User: The target is a DUF4411 family protein.

Target sequence: MAKKIYCIDTSALIAAWYERYKPNRFPKLWDQLDQLVTDGRLVSSTLVLRECNKQRSEELHGWLKPREAMFISPDEAVQLQVDHIVNTYTGLVSAGKQKFQADPFVIALAKVNSYTVITEETGIGSLGKIPGVCNHMKVECINLMQLIDEEDWVLG

Starting minibinder: MSEKEKVKAFQKKVREIVKSSKTPKEAMDRLIEYASQGKMNGVAYPLAELSENSEEILEKVLKDLTKIPDDLTVKELIREVNKIKKKYKQ

The two are predicted to dock like this:
């Protein structure tokens, strides 16, 4: 089987670093994520990097900075897909509040390239949430626990 | 609204914003806002990258943006904006 390439969103990075998988408690998870980055199997959109930098994530920024190559600028195909996603799933982007929401770019990048989205958002039945939009678009979408299961990691 | 009508409306808005804005930075901010509100999301990101240039370069960017033909498809418009992005990428 070809190995999956994962596209991780802002919620997963923030929740893992600050809440659920803090590096001082789960260093092996972050080593495994680093290995996925090194292998070219963990990517995201540059819009996710921008969001992470805005949230006073100085320690997360320190981990992300050397790994900036994992963040992919939207190309023409991704830009076109973003336009389609926002116009089709109007609830995904918060009305009038956010200039650059990374969510459509994460989904677009994954759809164009057949990547698996990693998110900690919930709501597979909601077209206003990443899991729901991914489900509707036939884009595989998992959380961090499912990533651990998918990769058969033993962290402890 | 058809793709061509959407592009035509966008280019009209570009010209209006450039004409009515006091500075190139203000014009870029207003244009990004318009694109981001579902009007032309495919170009919102490259416009944001372009907005990081100096005021001198932004004057040139805005001039080039107003010259884009308005009879394009969305894909063709995205391509033209990406050409401008590449021209001024530092």
């Amino acid at each position: 089987m070809a190995k999956k390439i994962y596209c991780i969103d802002t919620s997963a990075l923030i929740a893992a670093w600050y809440e659920r998988y803090k590096p001082n408690r789960f260093p092996k998870l972050w080593d495994q994520l680093d290995q996925l980055v090194t292998d070219g199997r963990l990517v995201s959109s540059t819009l996710v990097l921008r969001e992470c930098n805005k949230q006073r994530s100085e320690e997360l920024h320190g981990w992300l900075k050397p790994r900036e190559a994992m963040f992919i600028s939207p190309d023409e195909a991704v830009q076109l897909q973003v336009d389609h996603i926002v116009n089709t799933y109007t609830g995904l982007v918060s009305a009038g509040k956010q200039k650059f929401q990374a969510d459509p770019f994460v989904i677009a990048l994954a759809k164009v390239n057949s990547y698996t989205v990693i998110t900690e958002e919930t709501g597979i039945g909601s077209l206003g949430k990443i899991p729901g939009v991914c489900n509707h678009m036939k884009v595989e979408c998992i959380n961090l626990m499912q990533l651990i299961d998918e990769e058969d990691w033993v962290l402890g | 609204m058809s793709e061509k009508e959407k592009v035509k409306a966008f280019q009209k808005k570009v010209r209006e914003i450039v004409k009515s804005s006091k500075t190139p930075k203000e014009a870029m901010d207003r244009l990004i806002e318009y694109a981001s509100q579902g009007k032309m999301n495919g170009v919102a990101y490259p416009l944001a990258e372009l907005s990081e240039n100096s005021e001198e370069i932004l004057e040139k960017v805005l001039k080039d943006l107003t010259k884009i033909p308005d009879d394009l498809t969305v894909k063709e418009l995205i391509r033209e904006v990406n050409k401008i992005k590449k021209k001024y990428k530092q």

Reply: All structures and outcomes here are computed predictions, plausible but not verified by measurement.

User: What does S36→N do in the binder's second helix?

Reply: Predicted binding is essentially unchanged, so the starting design stays. Serine only grazes the target's F100, and asparagine just brushes Q98, K99 and F100. Contacts gained and lost elsewhere may cancel out.

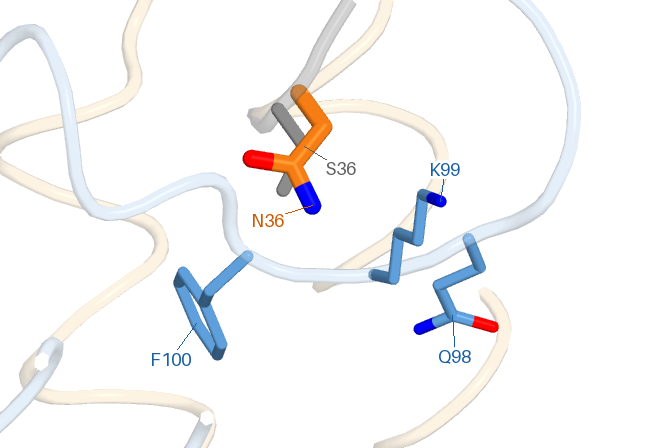
S36→N beside target Q98, K99 and F100, with the old side chain gray, the new one orange and target residues blue. Dashes in these pictures mark polar contacts in a single prediction; the text follows the consensus of the predictions, so the two can differ.

User: What about Y45→H in the third helix?

Reply: This candidate is a better predicted binder and becomes the best design so far. Both rings rest against the target's L47, P74 and F105, so the contacts don't explain the gain. The smaller ring may fit this mostly nonpolar patch more comfortably.

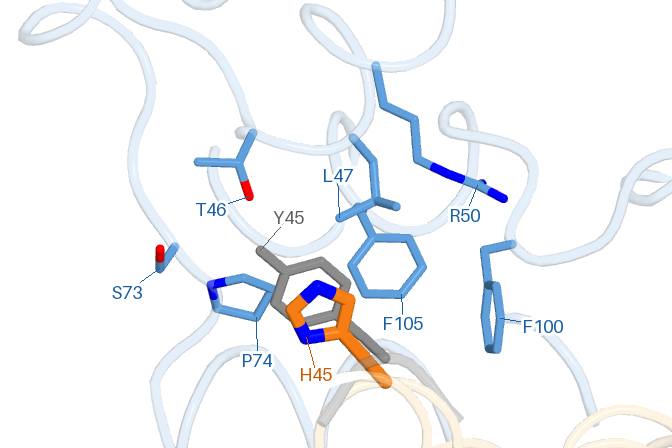
Y45→H among target residues including L47, P74 and F105.

User: And P46→D next door?

Reply: It is predicted to weaken binding greatly and is dropped. Proline lightly touches the target's Q79, while aspartate hydrogen-bonds to it. However, binder K6 loses its salt bridge to target D83, and binder V74 leaves target L80. A negative charge may be costly facing this acidic target helix.

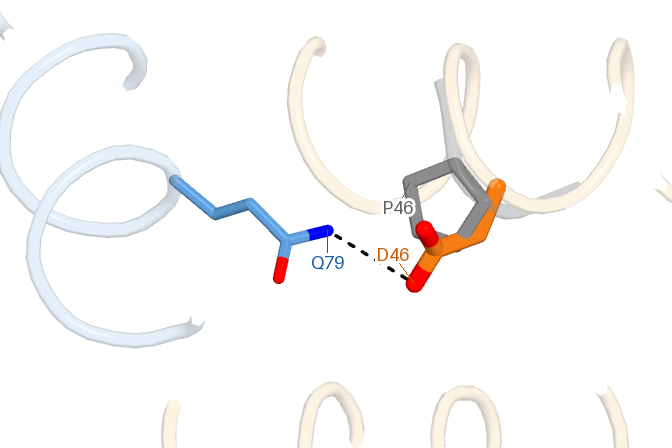
P46→D with target Q79.

User: How does the loop replacement N41→G fare?

Reply: It makes little difference to predicted binding and is not kept. Packing on the target's V86 goes, as does binder I78's contact with target E76. The hydrogen bond to target D83 survives because it uses the binder's backbone, which may explain the tolerance.

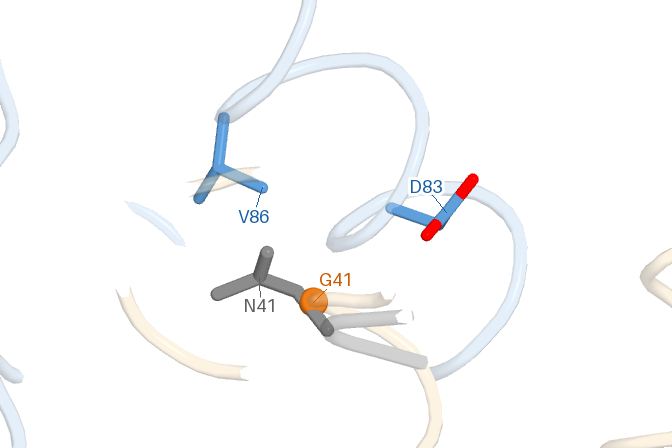
N41→G with target D83 and V86.

User: What happens with E33→L + A44→S?

Reply: The pair makes a poorer predicted binder and is set aside. Glutamate 33 has no lasting target contact, and leucine only skims the target's K99. Alanine 44 sits against target F100, whereas serine merely brushes F100 and F105. Binder G42 also loses its backbone hydrogen bond to target D83. A hydroxyl may suit these aromatic rings poorly, but neither replacement is tested alone.

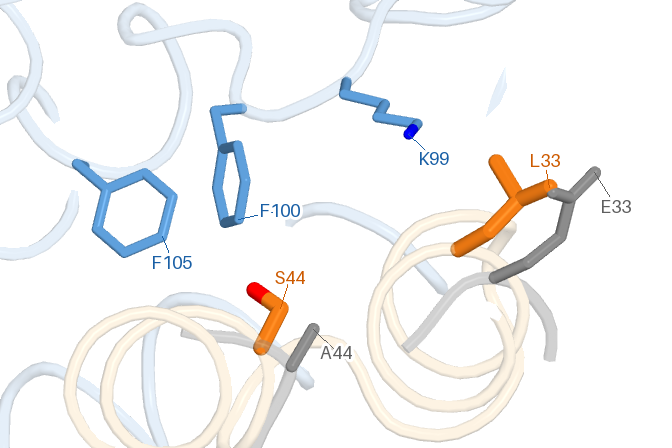
E33→L + A44→S near target K99, F100 and F105.

User: And I32→V + R79→E?

Reply: Together they are predicted to diminish binding sharply, so neither is kept. Valine retains isoleucine's contact with the target's F100. In the binder's fifth helix, R79 lies against target E76 and forms a salt bridge, while glutamate puts two negative charges close together. That repulsion is the likelier cause, though the pairing leaves it unproven.

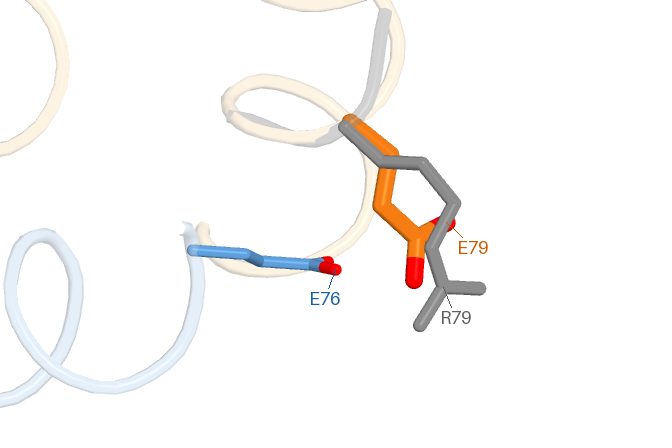
R79→E with target E76.

User: What does N82→H do in that same helix?

Reply: It gives a far poorer predicted binder and is discarded. Asparagine hydrogen-bonds to the target's Q79, while histidine instead leans on D75 and E76. Binder H45 picks up a bond to Q79, but binder V74 loses target L80. The small amide seems to supply a well-placed bond that ring packing cannot replace.

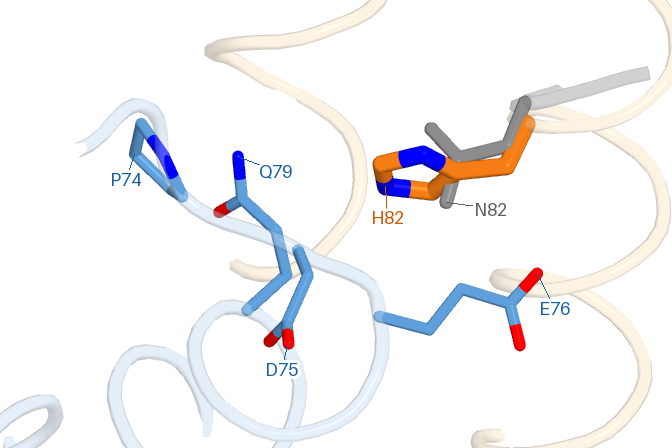
N82→H near target D75, E76 and Q79.

User: How about K6→R in the first helix?

Reply: This is predicted to strengthen binding, and it joins H45 in the best design so far. Both side chains form a salt bridge with the target's D83, and binder V74 now also touches D83. Arginine's longer reach and broad charged group may give that bridge better geometry.

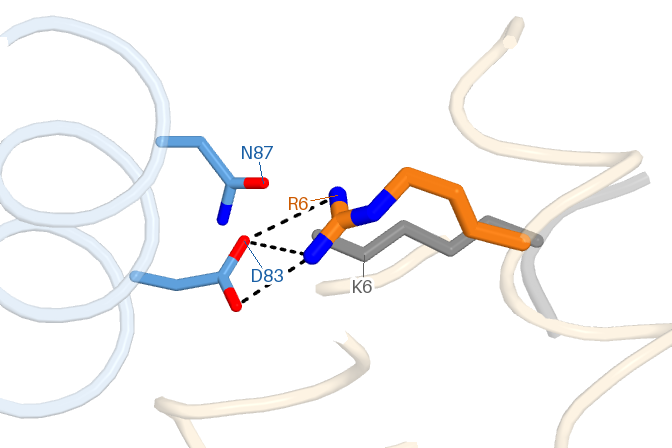
K6→R with target D83 and N87.

User: What comes of G38→S in the loop after the second helix?

Reply: Predicted binding stays about level, so glycine remains. It grazes the target's V86 and N87, while serine finds no consistent partner. The loop's backbone trades hydrogen bonds to target D83 for ones to N87 and Q79, apparently an even exchange.

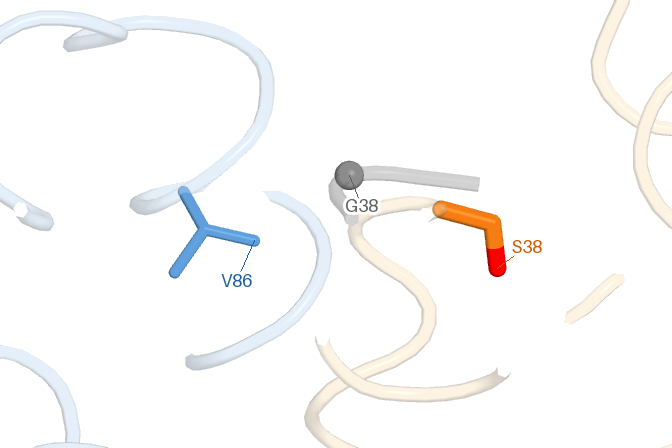
G38→S near target V86.

User: And I78→W in the fifth helix?

Reply: This candidate is a much poorer predicted binder, and isoleucine stays. Isoleucine nestles against the target's E76, Q79 and L80. With tryptophan, the binder cannot be placed reliably, so its contacts are unknown. The large ring plausibly does not fit between the helices.

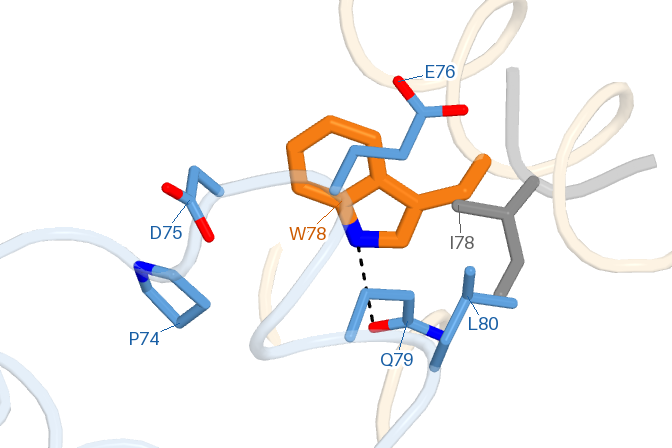
I78→W near target E76, Q79 and L80.

User: What about R6→M?

Reply: Binding is predicted to weaken greatly, so arginine is retained. Methionine is long but uncharged and cannot reproduce the salt bridge to the target's D83. The modelled arrangement is too uncertain to describe, but comparison with lysine and arginine suggests that this position needs positive charge.

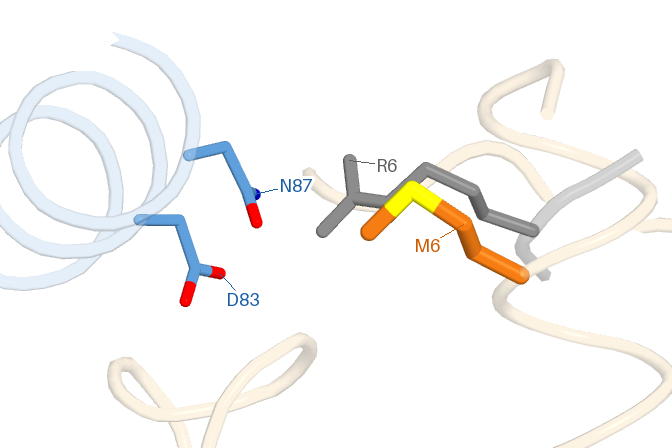
R6→M with target D83 and N87.

User: How does A44→I + A48→E do in the third helix?

Reply: It leaves predicted binding much the same and is not adopted. Both alanines lie against the target's F100. Isoleucine makes no stable target contact, while glutamate packs against target R50 and forms a salt bridge. That gain may be offset by lost packing on F100, which binder I32 also leaves, and by lost loop bonds to target D83.

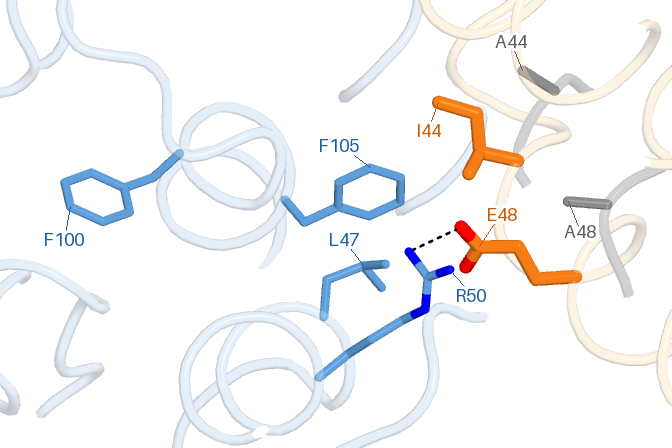
A44→I + A48→E near target L47, R50, F100 and F105.

User: And M40→Q + A44→L?

Reply: This pair is predicted to boost binding, and both replacements enter the best design so far. Loop position 40 only skims the target's D83 either way. At 44, alanine's contact with target F100 gives way to leucine's with F105, which binder H45 relinquishes. Binder R6 and S36 gain packing on target N87 and K99 respectively, and the loop's backbone bonding moves from target D83 to Q79. Leucine may fill the aromatic patch better, but its contribution is not isolated.

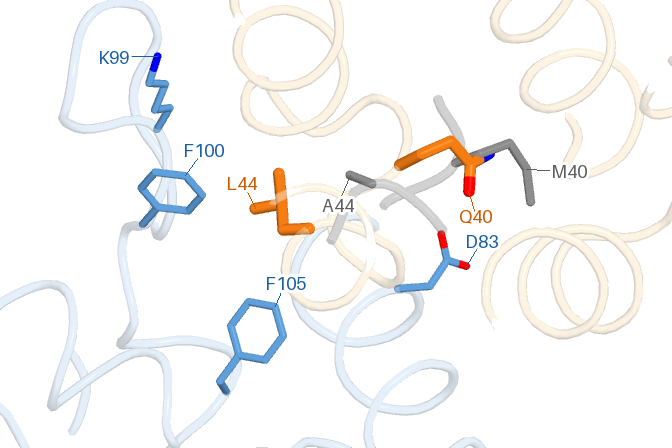
M40→Q + A44→L with target D83, K99, F100 and F105.

User: What does E49→K + N82→F do?

Reply: The result is a far poorer predicted binder, which is not carried forward. Glutamate 49 lightly touches the target's R50 and S73, while lysine holds no steady contact. Phenylalanine lies against target D75, E76 and Q79 but lacks asparagine's hydrogen bond to Q79. The binder shifts, with L44 leaving target F105 and H45 leaving target L47. This echoes N82→H, although lysine could share the blame.

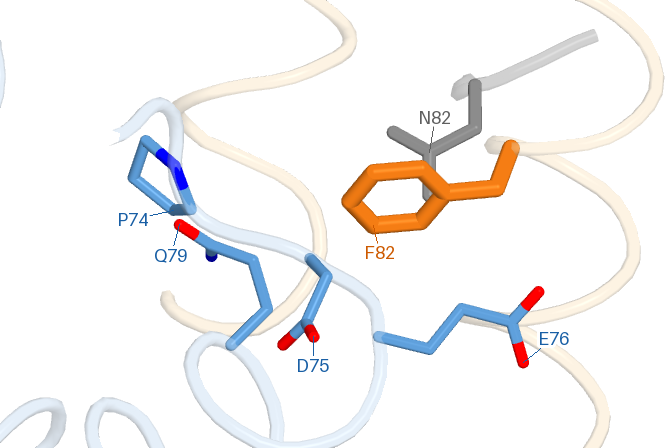
N82→F near target D75, E76 and Q79.

User: What about G42→T + R79→H?

Reply: These are predicted to diminish binding severely, and both are dropped. Threonine keeps glycine's backbone bond to the target's Q79 and adds packing on V82 and D83. Histidine loses arginine's packing and salt bridge with target E76. Both candidates that remove this bridge fare badly, suggesting it matters, though threonine might also strain the loop.

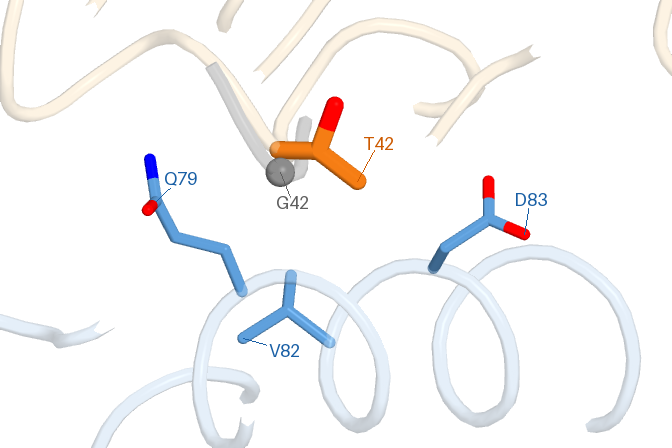
G42→T with target Q79, V82 and D83.

User: Which design is best overall?

Reply: The one carrying K6→R + M40→Q + A44→L + Y45→H. It is a far better predicted binder than the start, with a confidently modelled interface.

Its sequence: MSEKERVKAFQKKVREIVKSSKTPKEAMDRLIEYASQGKQNGVLHPLAELSENSEEILEKVLKDLTKIPDDLTVKELIREVNKIKKKYKQ

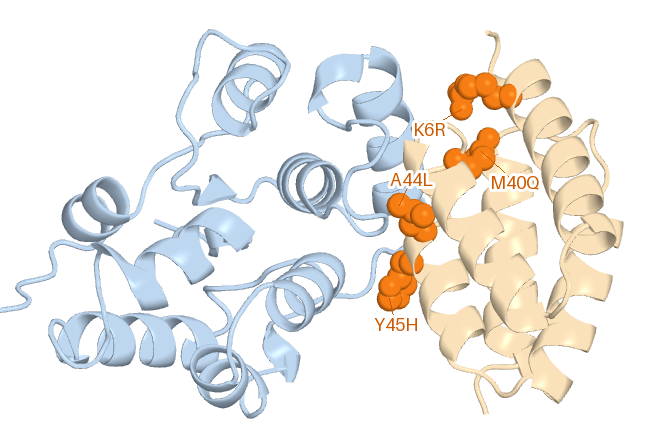
The whole final complex, with the target pale blue, the binder pale orange and side chains that differ from the start as orange spheres.

User: What does this target want from a binder?

Reply: Along the target's acidic helix, the predictions favor positive side chains: binder R6 for D83 and probably binder R79 for E76. They also favor isoleucine at binder position 78, against target Q79 and L80, and a small amide at 82 to hydrogen-bond with Q79.

On the neighboring nonpolar patch, they favor histidine over tyrosine at binder position 45, beside target L47 and P74. Binder L44, favored together with Q40, meets target F105, while binder I32 and A48 cover target F100. Binder E52 adds a salt bridge to target R50.

The predictions argue against aspartate at binder position 46, an uncharged residue at 6, tryptophan at 78, rings at 82 and, less certainly, giving up arginine at 79.